Nanobody substitutions against a SnoaL-like protein

The target was a SnoaL-like protein from Solirubrobacter.

Target sequence: MTNDRVAVATLIARLYELLDEQRFDELDSVYADDAVLRFPNGELRGLTEVTAKARARAEQYPRMQHLNTDLRVEVDGDRAHGRSNHLAIHFEASGKRYDAGLVHHFEAARTAVGWRLVRVTGDLVWST

Starting nanobody, numbered sequentially along the chain: EVQLVESGGGLVQAGGSLRLSCVASGITFSNIELAWYRQPPGNERDWVATIEGKYTFYADSVKGRFTVSRDNAKNTLYLQMNSLEPEDTATYYCWDFWRHIWGQGTLVTVSS

Co-folded model of the target and the binder:
């Protein structure tokens, strides 16, 4: 339904808002407890590991911006999947910049408290 | 130019230990995110471990047995592999995430 598609898109946007603003205590509002993240630099299982990785990123790169574009969302009952182009911009404290371009794949599930991401996969296209 | 060179592989009995090294040249290690991958014979490369700043992350298959670390003064990444199993037999690679640079690999063979 159109409302579900919007809800999932909003969930994905909120994820990157939380990461960019370093609101790591609120990641349970976007991730399921058993969420799985899979990226070229690792696989993370469960909210505890996902949150630890996010904190590690912020410690290494005090300023970050995640741009998530060209999002397509398809809903099938209580499950949804999304695909986007993703540009992640990272600055070290020194000011040195690192960028990565990826394709992200999202899986979400409807829960009693709303939609939650259950899987995020990133396929690296380029980095600098 | 940036190069990564792995060493420390060899033949070891099941239950044994090995320490792999990856020496970087042409860069300062404090600015890189490094990972270990492995490629079992006839299979795809699989992620093993990542060090990012002071944080470490491990594949489920190696948690508790392998430890990744680095010595920035020596520009060297390490992988301490304990309690080795035949399934750990693979060519091990170190990988620079941001520069997309792979080493040439070092072979680890674990015999029963």
């Amino acid at each position: 339904m159109t409302n579900d598609r919007v809800a999932v898109a909003t969930l994905i946007a909120r994820l990157y808002e939380l990461l960019d603003e370093q609101r790591f205590d609120e990641l349970d509002s976007v991730y399921a407890d058993d969420a799985v993240l899979r990226f070229p630099n690792g696989e993370l299982r469960g909210l505890t590991e996902v949150t630890a990785k996010a904190r590690a990123r912020a410690e290494q790169y005090p300023r970050m911006q995640h741009l998530n574009t060209d999002l397509r969302v398809e809903v099938d009952g209580d499950r949804a999947h999304g695909r986007s182009n993703h540009l992640a911009i990272h600055f070290e404290a020194s000011g040195k910049r690192y960028d990565a371009g990826l394709v992200h794949h999202f899986e979400a599930a409807r829960t009693a408290v709303g939609w939650r991401l259950v899987r995020v996969t990133g396929d690296l296209v380029w980095s600098t | 130019e940036v190069q990564l060179v792995e060493s420390g592989g060899g033949l070891v009995q099941a239950g044994g230990s090995l320490r792999l090294s990856c020496v970087a040249s042409g860069i300062t290690f404090s600015n890189i995110e490094l990972a270990w991958y492995r490629q079992p014979p006839g299979n795809e490369r699989d992620w093993v471990a990542t060090i990012e700043g002071k944080y470490t992350f491990y594949a489920d298959s190696v948690k508790g047995r392998f430890t990744v670390s680095r010595d920035n003064a020596k520009n060297t990444l390490y992988l301490q592999m304990n309690s080795l199993e035949p399934e750990d037999t693979a060519t091990y690679y170190c990988w620079d995430f941001w520069r997309h640079i792979w080493g040439q690999g070092t072979l680890v063979t674990v015999s029963s």

All structures were modelled, and computation alone decided whether a substitution strengthened, weakened or preserved binding.

With E33→W and K54→Y, recognition of the target was predicted to deteriorate sharply from the starting design. In CDR1, E33 had hydrogen-bonded to target N41 and formed salt bridges with target K53 and R57, while K54 in CDR2 had paired with target E59. The mutant had no reliable pose, plausibly because neutral rings could not replace these charge pairs.

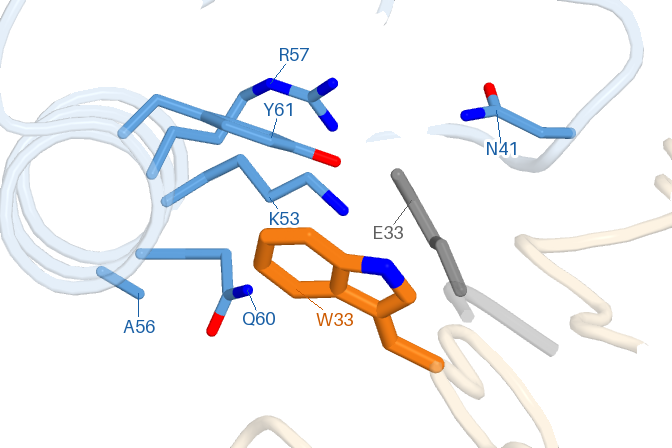
E33→W near target N41, K53 and R57, with the old side chain gray, the new one orange and target residues blue. Each close-up shows one of several predicted models, with close polar atoms joined by dashes; a bond that most other predictions lack is treated as absent in the text.

Were the binder to take on F57→Y and R99→W, the predicted result would be a large loss of binding. F57 in CDR2 had rested against target L44, A52, K53 and A56, and R99 in CDR3 had sat near the like charge of target K96. No dependable pose emerged. A hydroxyl may have suited that largely nonpolar patch poorly, but neither substitution was tested alone.

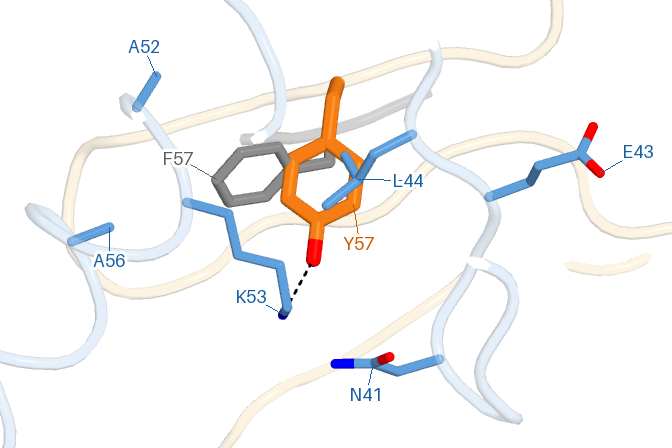
F57→Y beside target L44, A52, K53 and A56.

There was reason to expect that W98→S and H100→L, both in CDR3, made binding much weaker. W98 had packed against target Y61, H90, Y98, D99, A100 and S127, hydrogen-bonding to Y61 and, through its backbone, to S127. H100 had touched target L124 and hydrogen-bonded to S127. The mutant could not be placed confidently, and serine was probably too small to fill the tryptophan's site.

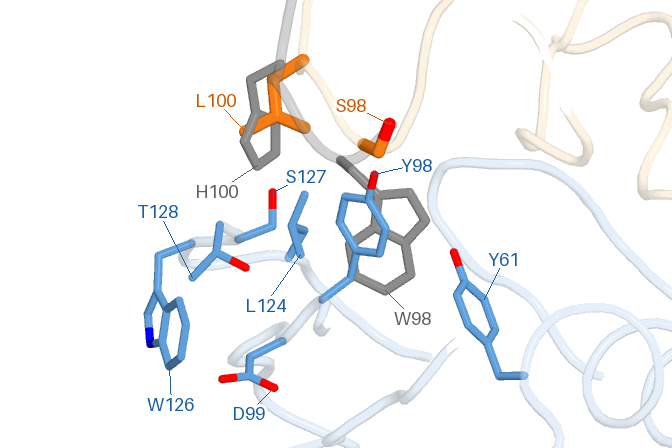
W98→S and H100→L with target Y61, Y98, L124 and S127.

The mutant with W95→Y and H100→W in CDR3 was flagged as probably looser than the working design, still the starting sequence. Y95 lost the tryptophan's steady packing on target P40 and N41. W100 spread across target L124, V125 and W126 but gave up the hydrogen bond to S127, so its added nonpolar contact apparently did not cover the losses.

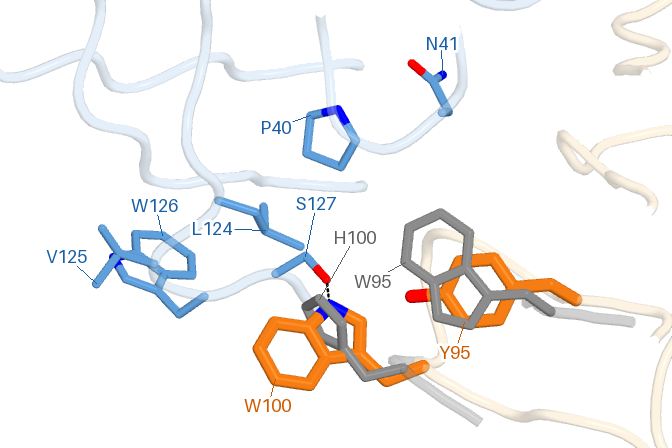
H100→W and W95→Y with target P40, N41 and L124 to S127.

With S30→D and I32→P in CDR1, the modelled interface was likely better than that of the working design. S30 and I32 had only grazed target E92 and Q60, respectively. D30 now formed a salt bridge with target K96, and the P32 ring packed on target Q60, Y61 and Y98. These gains seemed to outweigh some lost packing at binder F57 and W95, and both substitutions entered the working design.

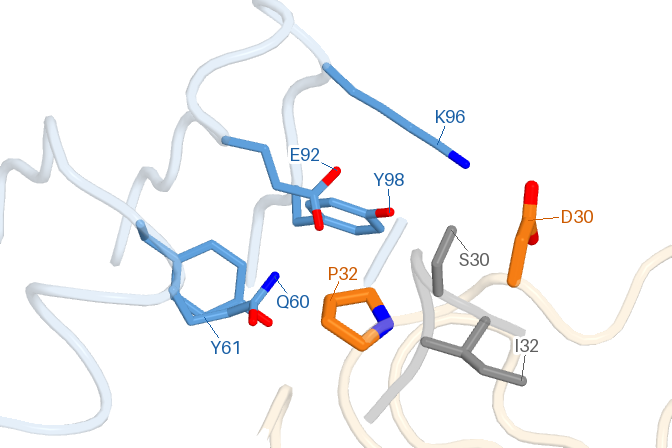
I32→P and S30→D with target Q60, Y61, K96 and Y98.

Should E33→K, T50→V and Y55→F be made, recognition was expected to fall steeply. The first put a positive charge where glutamate had paired with target R57. The others removed CDR2 hydroxyls, where T50 had hydrogen-bonded to the backbone of target N41 and Y55 to target E59. No trustworthy pose remained, and any of the three could have contributed.

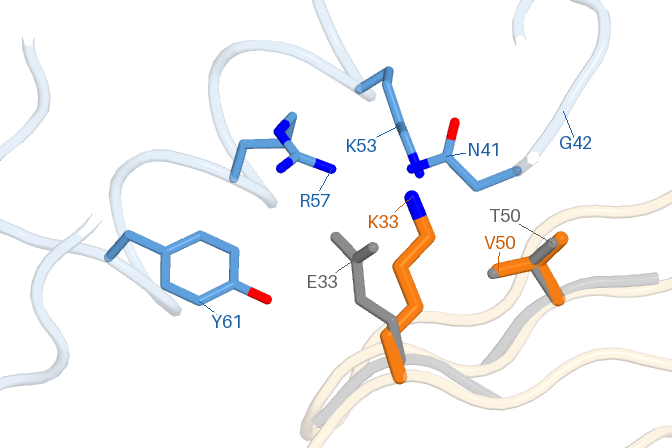
E33→K and T50→V, laid onto the earlier design's pose, near target N41, K53 and R57.

Taking on P32→F and E52→W cost the binder much of its predicted binding. F32 kept only target Y98 of the proline's three partners. In CDR2, W52 lay along target K53, A56, R57 and Q60, but the glutamate's salt bridges to K53 and R57 were gone. Aromatic bulk seemed a poor exchange for charge pairing beside this basic helix.

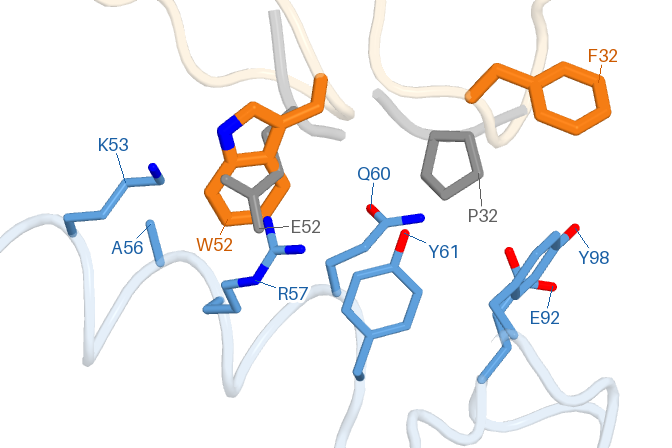
E52→W and P32→F with target K53, R57, Q60 and Y98.

P32→K and Y55→Q gave reason to expect weaker binding. K32 still packed on target Y61 and Y98 and gained a salt bridge to E92, while Q55 kept target A56 but lost the tyrosine's packing and hydrogen bond with E59. The bridge from binder D30 to target K96 and the hydrogen bond from binder E33 to target N41 also disappeared, perhaps outweighing the new charge pair.

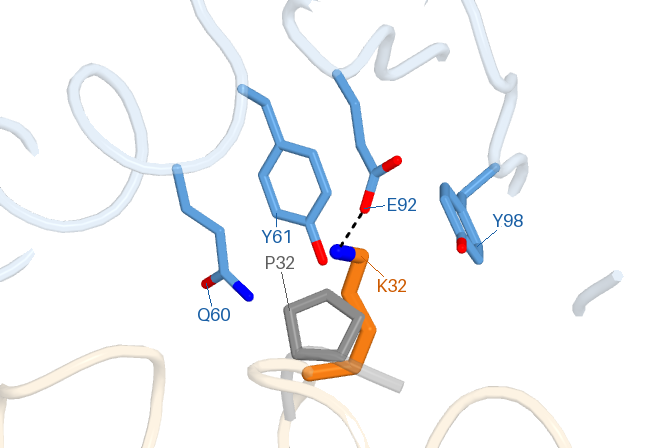
P32→K among target Q60, Y61, E92 and Y98.

E33→L with F97→N was flagged as probably far looser than the working design. Leucine could not reproduce the polar bonds from E33 to target N41 and R57. Asparagine put a small polar group in CDR3 where F97 had covered target P40, N41 and L124. Either mismatch might explain why no convincing pose was found.

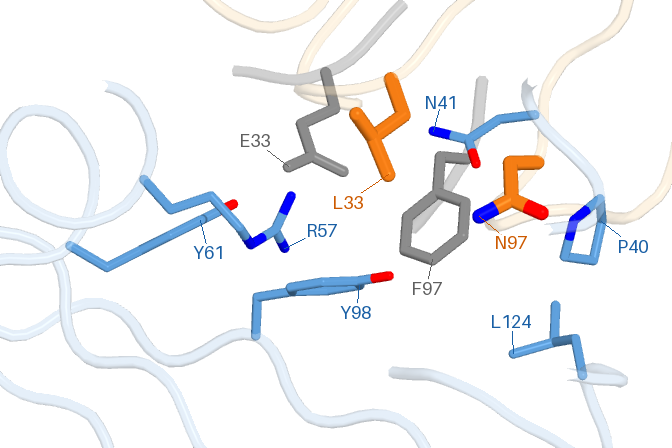
F97→N and E33→L with target P40, N41, R57 and L124.

For P32→S and G53→P, the interface was likely about equal to that of the working design, which was retained. S32 had no steady contact where proline had touched target Q60, Y61 and Y98, but P53 in CDR2 packed on Q60, which glycine had only brushed. Binder N31 and E52 gained hydrogen bonds to target E92 and N41, respectively, while binder Y55 lost target E59. Gains and losses appeared to cancel.

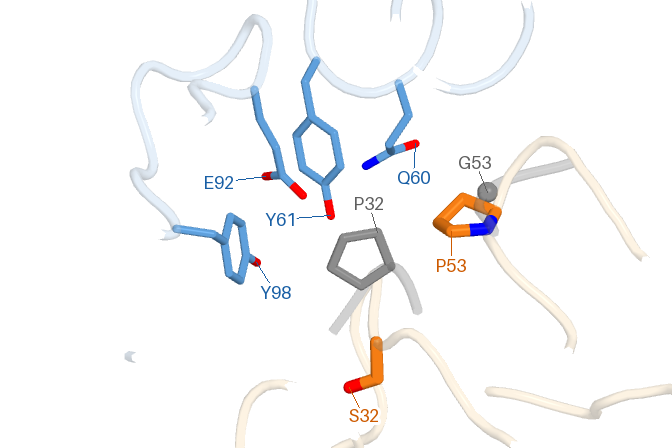
P32→S and G53→P with target Q60, Y61, E92 and Y98.

With T50→D, E52→K and W95→Y, recognition was predicted to deteriorate badly, and the pose became unreliable. T50 had hydrogen-bonded to the backbone of target N41, E52 had paired with target K53 and R57, and W95 had packed on target P40 and L124. A lysine facing two basic residues was a plausible cause, though it was not isolated.

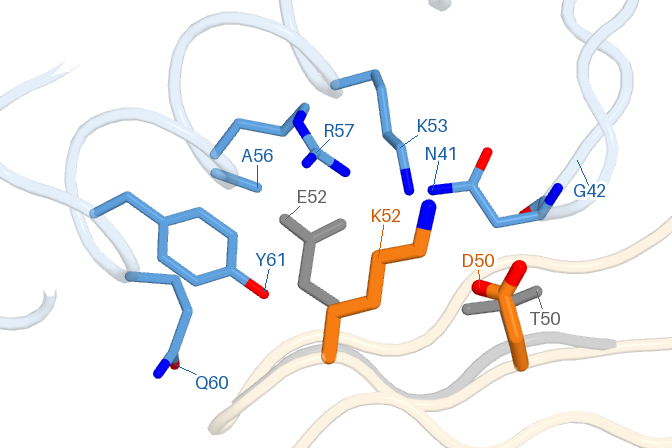
E52→K and T50→D, laid onto the earlier design's pose, near target N41, K53 and R57.

Were the binder to carry W95→F and W98→A, a large loss of binding would be expected. Neither replacement held a steady contact, giving up target P40 and L124 at position 95 and the broad site around target Y61, H90 and Y98 at position 98. The pose shifted, and binder D30 and P32 lost contacts too, suggesting that one or both tryptophans anchored the binder.

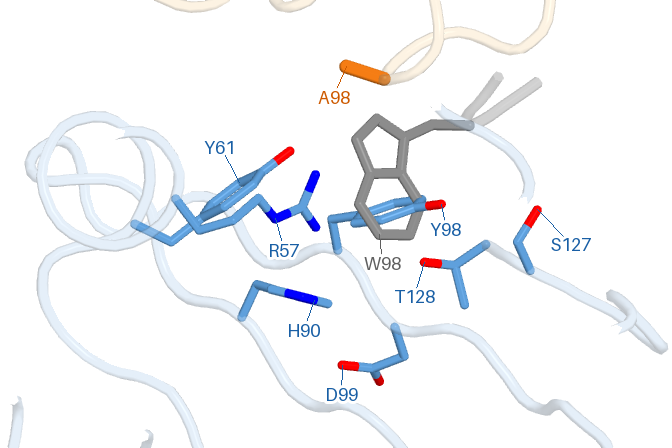
W98→A with target Y61, H90, Y98 and S127.

There were grounds to expect that P32→N and E52→K made binding far weaker. Proline had packed on target Q60, Y61 and Y98, and glutamate had paired with target K53 and R57. The mutant lacked a credible pose. Since an earlier mutant had tolerated a small polar residue at 32, the charge reversal was the likelier cause.

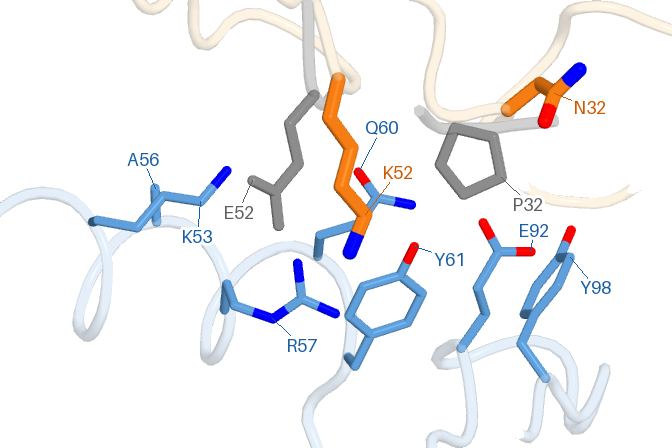
E52→K and P32→N, laid onto the earlier design's pose, near target K53, R57, Q60 and Y61.

The pair E33→W and F57→K was flagged as probably much looser than the working design. E33 had bonded to target N41 and R57, and F57 had packed on target K53 and A56. No pose could be trusted. Besides the loss of the acid, a lysine beside target K53 may have added repulsion.

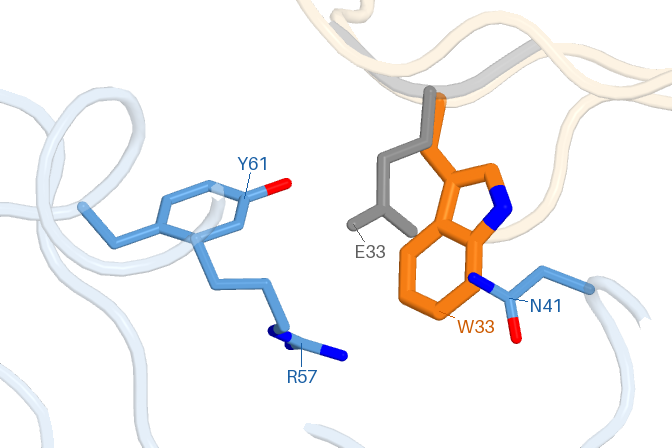
E33→W near target N41, R57 and Y61.

With G53→R and F97→L, the modelled interface was likely better than that of the working design. Where glycine had scarcely reached target Q60, R53 packed on it, hydrogen-bonded to it through the backbone and formed a salt bridge with target E92. L97 kept the packing on target N41 and the backbone hydrogen bond to S127, but lost P40 and L124. The contacts pointed to arginine as the source of the gain, without proving it. Both substitutions were carried forward.

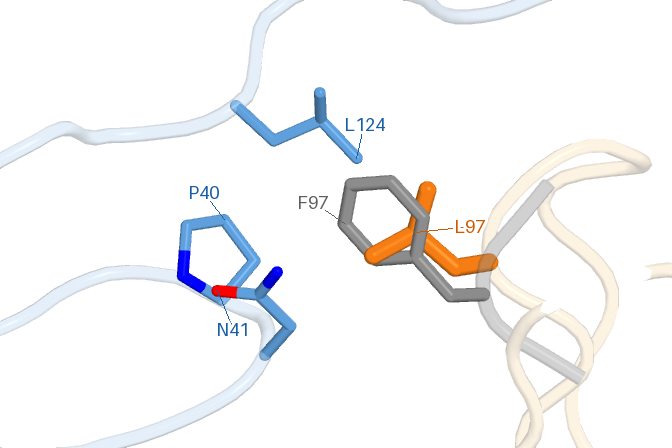
F97→L with target P40, N41 and L124.

Should L34→V, F57→W and H100→N be made, recognition was predicted to improve. F57 had by then packed only on target K53, whereas W57 covered L44, A52, K53 and A56, probably a better fit to that patch. Position 34 in CDR1 had no steady contact before or after, and N100 only skimmed target L124, which histidine had packed on, so contacts did not explain their part. Binder E33 gained a hydrogen bond to target Y61, while binder E52 lost its bridge to target R57. All three substitutions were kept.

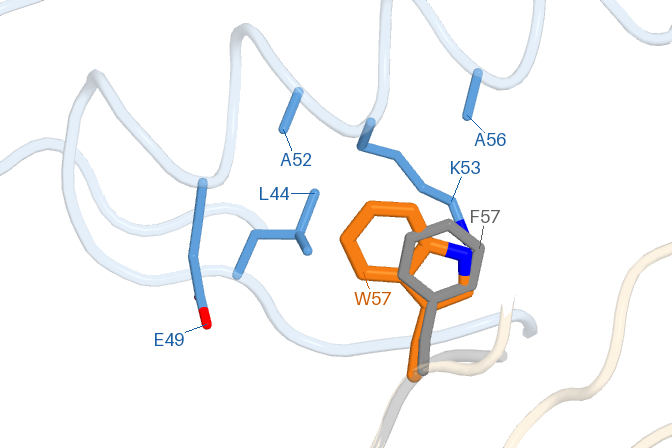
F57→W against target L44, A52, K53 and A56.

This mutant was the best overall and was predicted, with a confident interface, to bind far better than the start. It carried S30→D, I32→P, L34→V, G53→R, F57→W, F97→L and H100→N.

Final sequence: EVQLVESGGGLVQAGGSLRLSCVASGITFDNPEVAWYRQPPGNERDWVATIERKYTWYADSVKGRFTVSRDNAKNTLYLQMNSLEPEDTATYYCWDLWRNIWGQGTLVTVSS

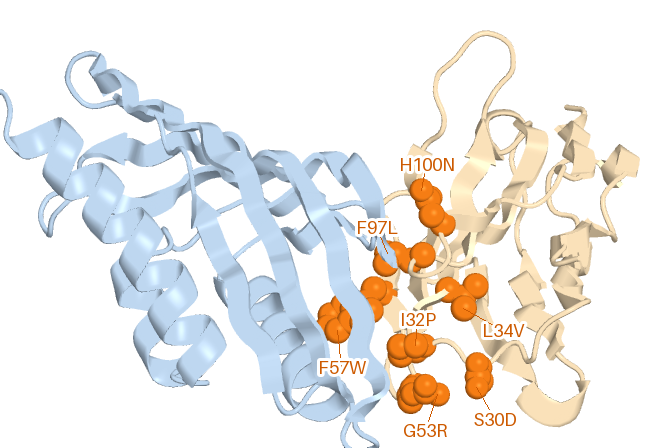
The final complex, with the target pale blue, the binder pale orange and side chains that differ from the start as orange spheres.

The predictions favored acids at binder 33 and 52, facing target R57 and K53, and tryptophans at binder 95 and 98, against target P40 and L124 and the site around Y61, H90 and Y98. They also favored tryptophan at binder 57 over target L44, A52 and A56, a nonpolar residue at 97 beside target P40 and N41, and arginine at 53 reaching target E92. Proline suited binder 32 but appeared replaceable.

Binder T50 hydrogen-bonded to target N41, and binder K54 and Y55 held target E59. The unaltered framework added Y37 and W47 along target P40 to E43, with salt bridges from binder D60 to target R45 and from binder K63 to target E49.

The predictions argued against neutralizing or reversing the acids at 33 and 52, shrinking the tryptophans at 95 and 98, or putting tyrosine or lysine at 57 or asparagine at 97. Because substitutions always came in groups, each of these preferences remained an inference.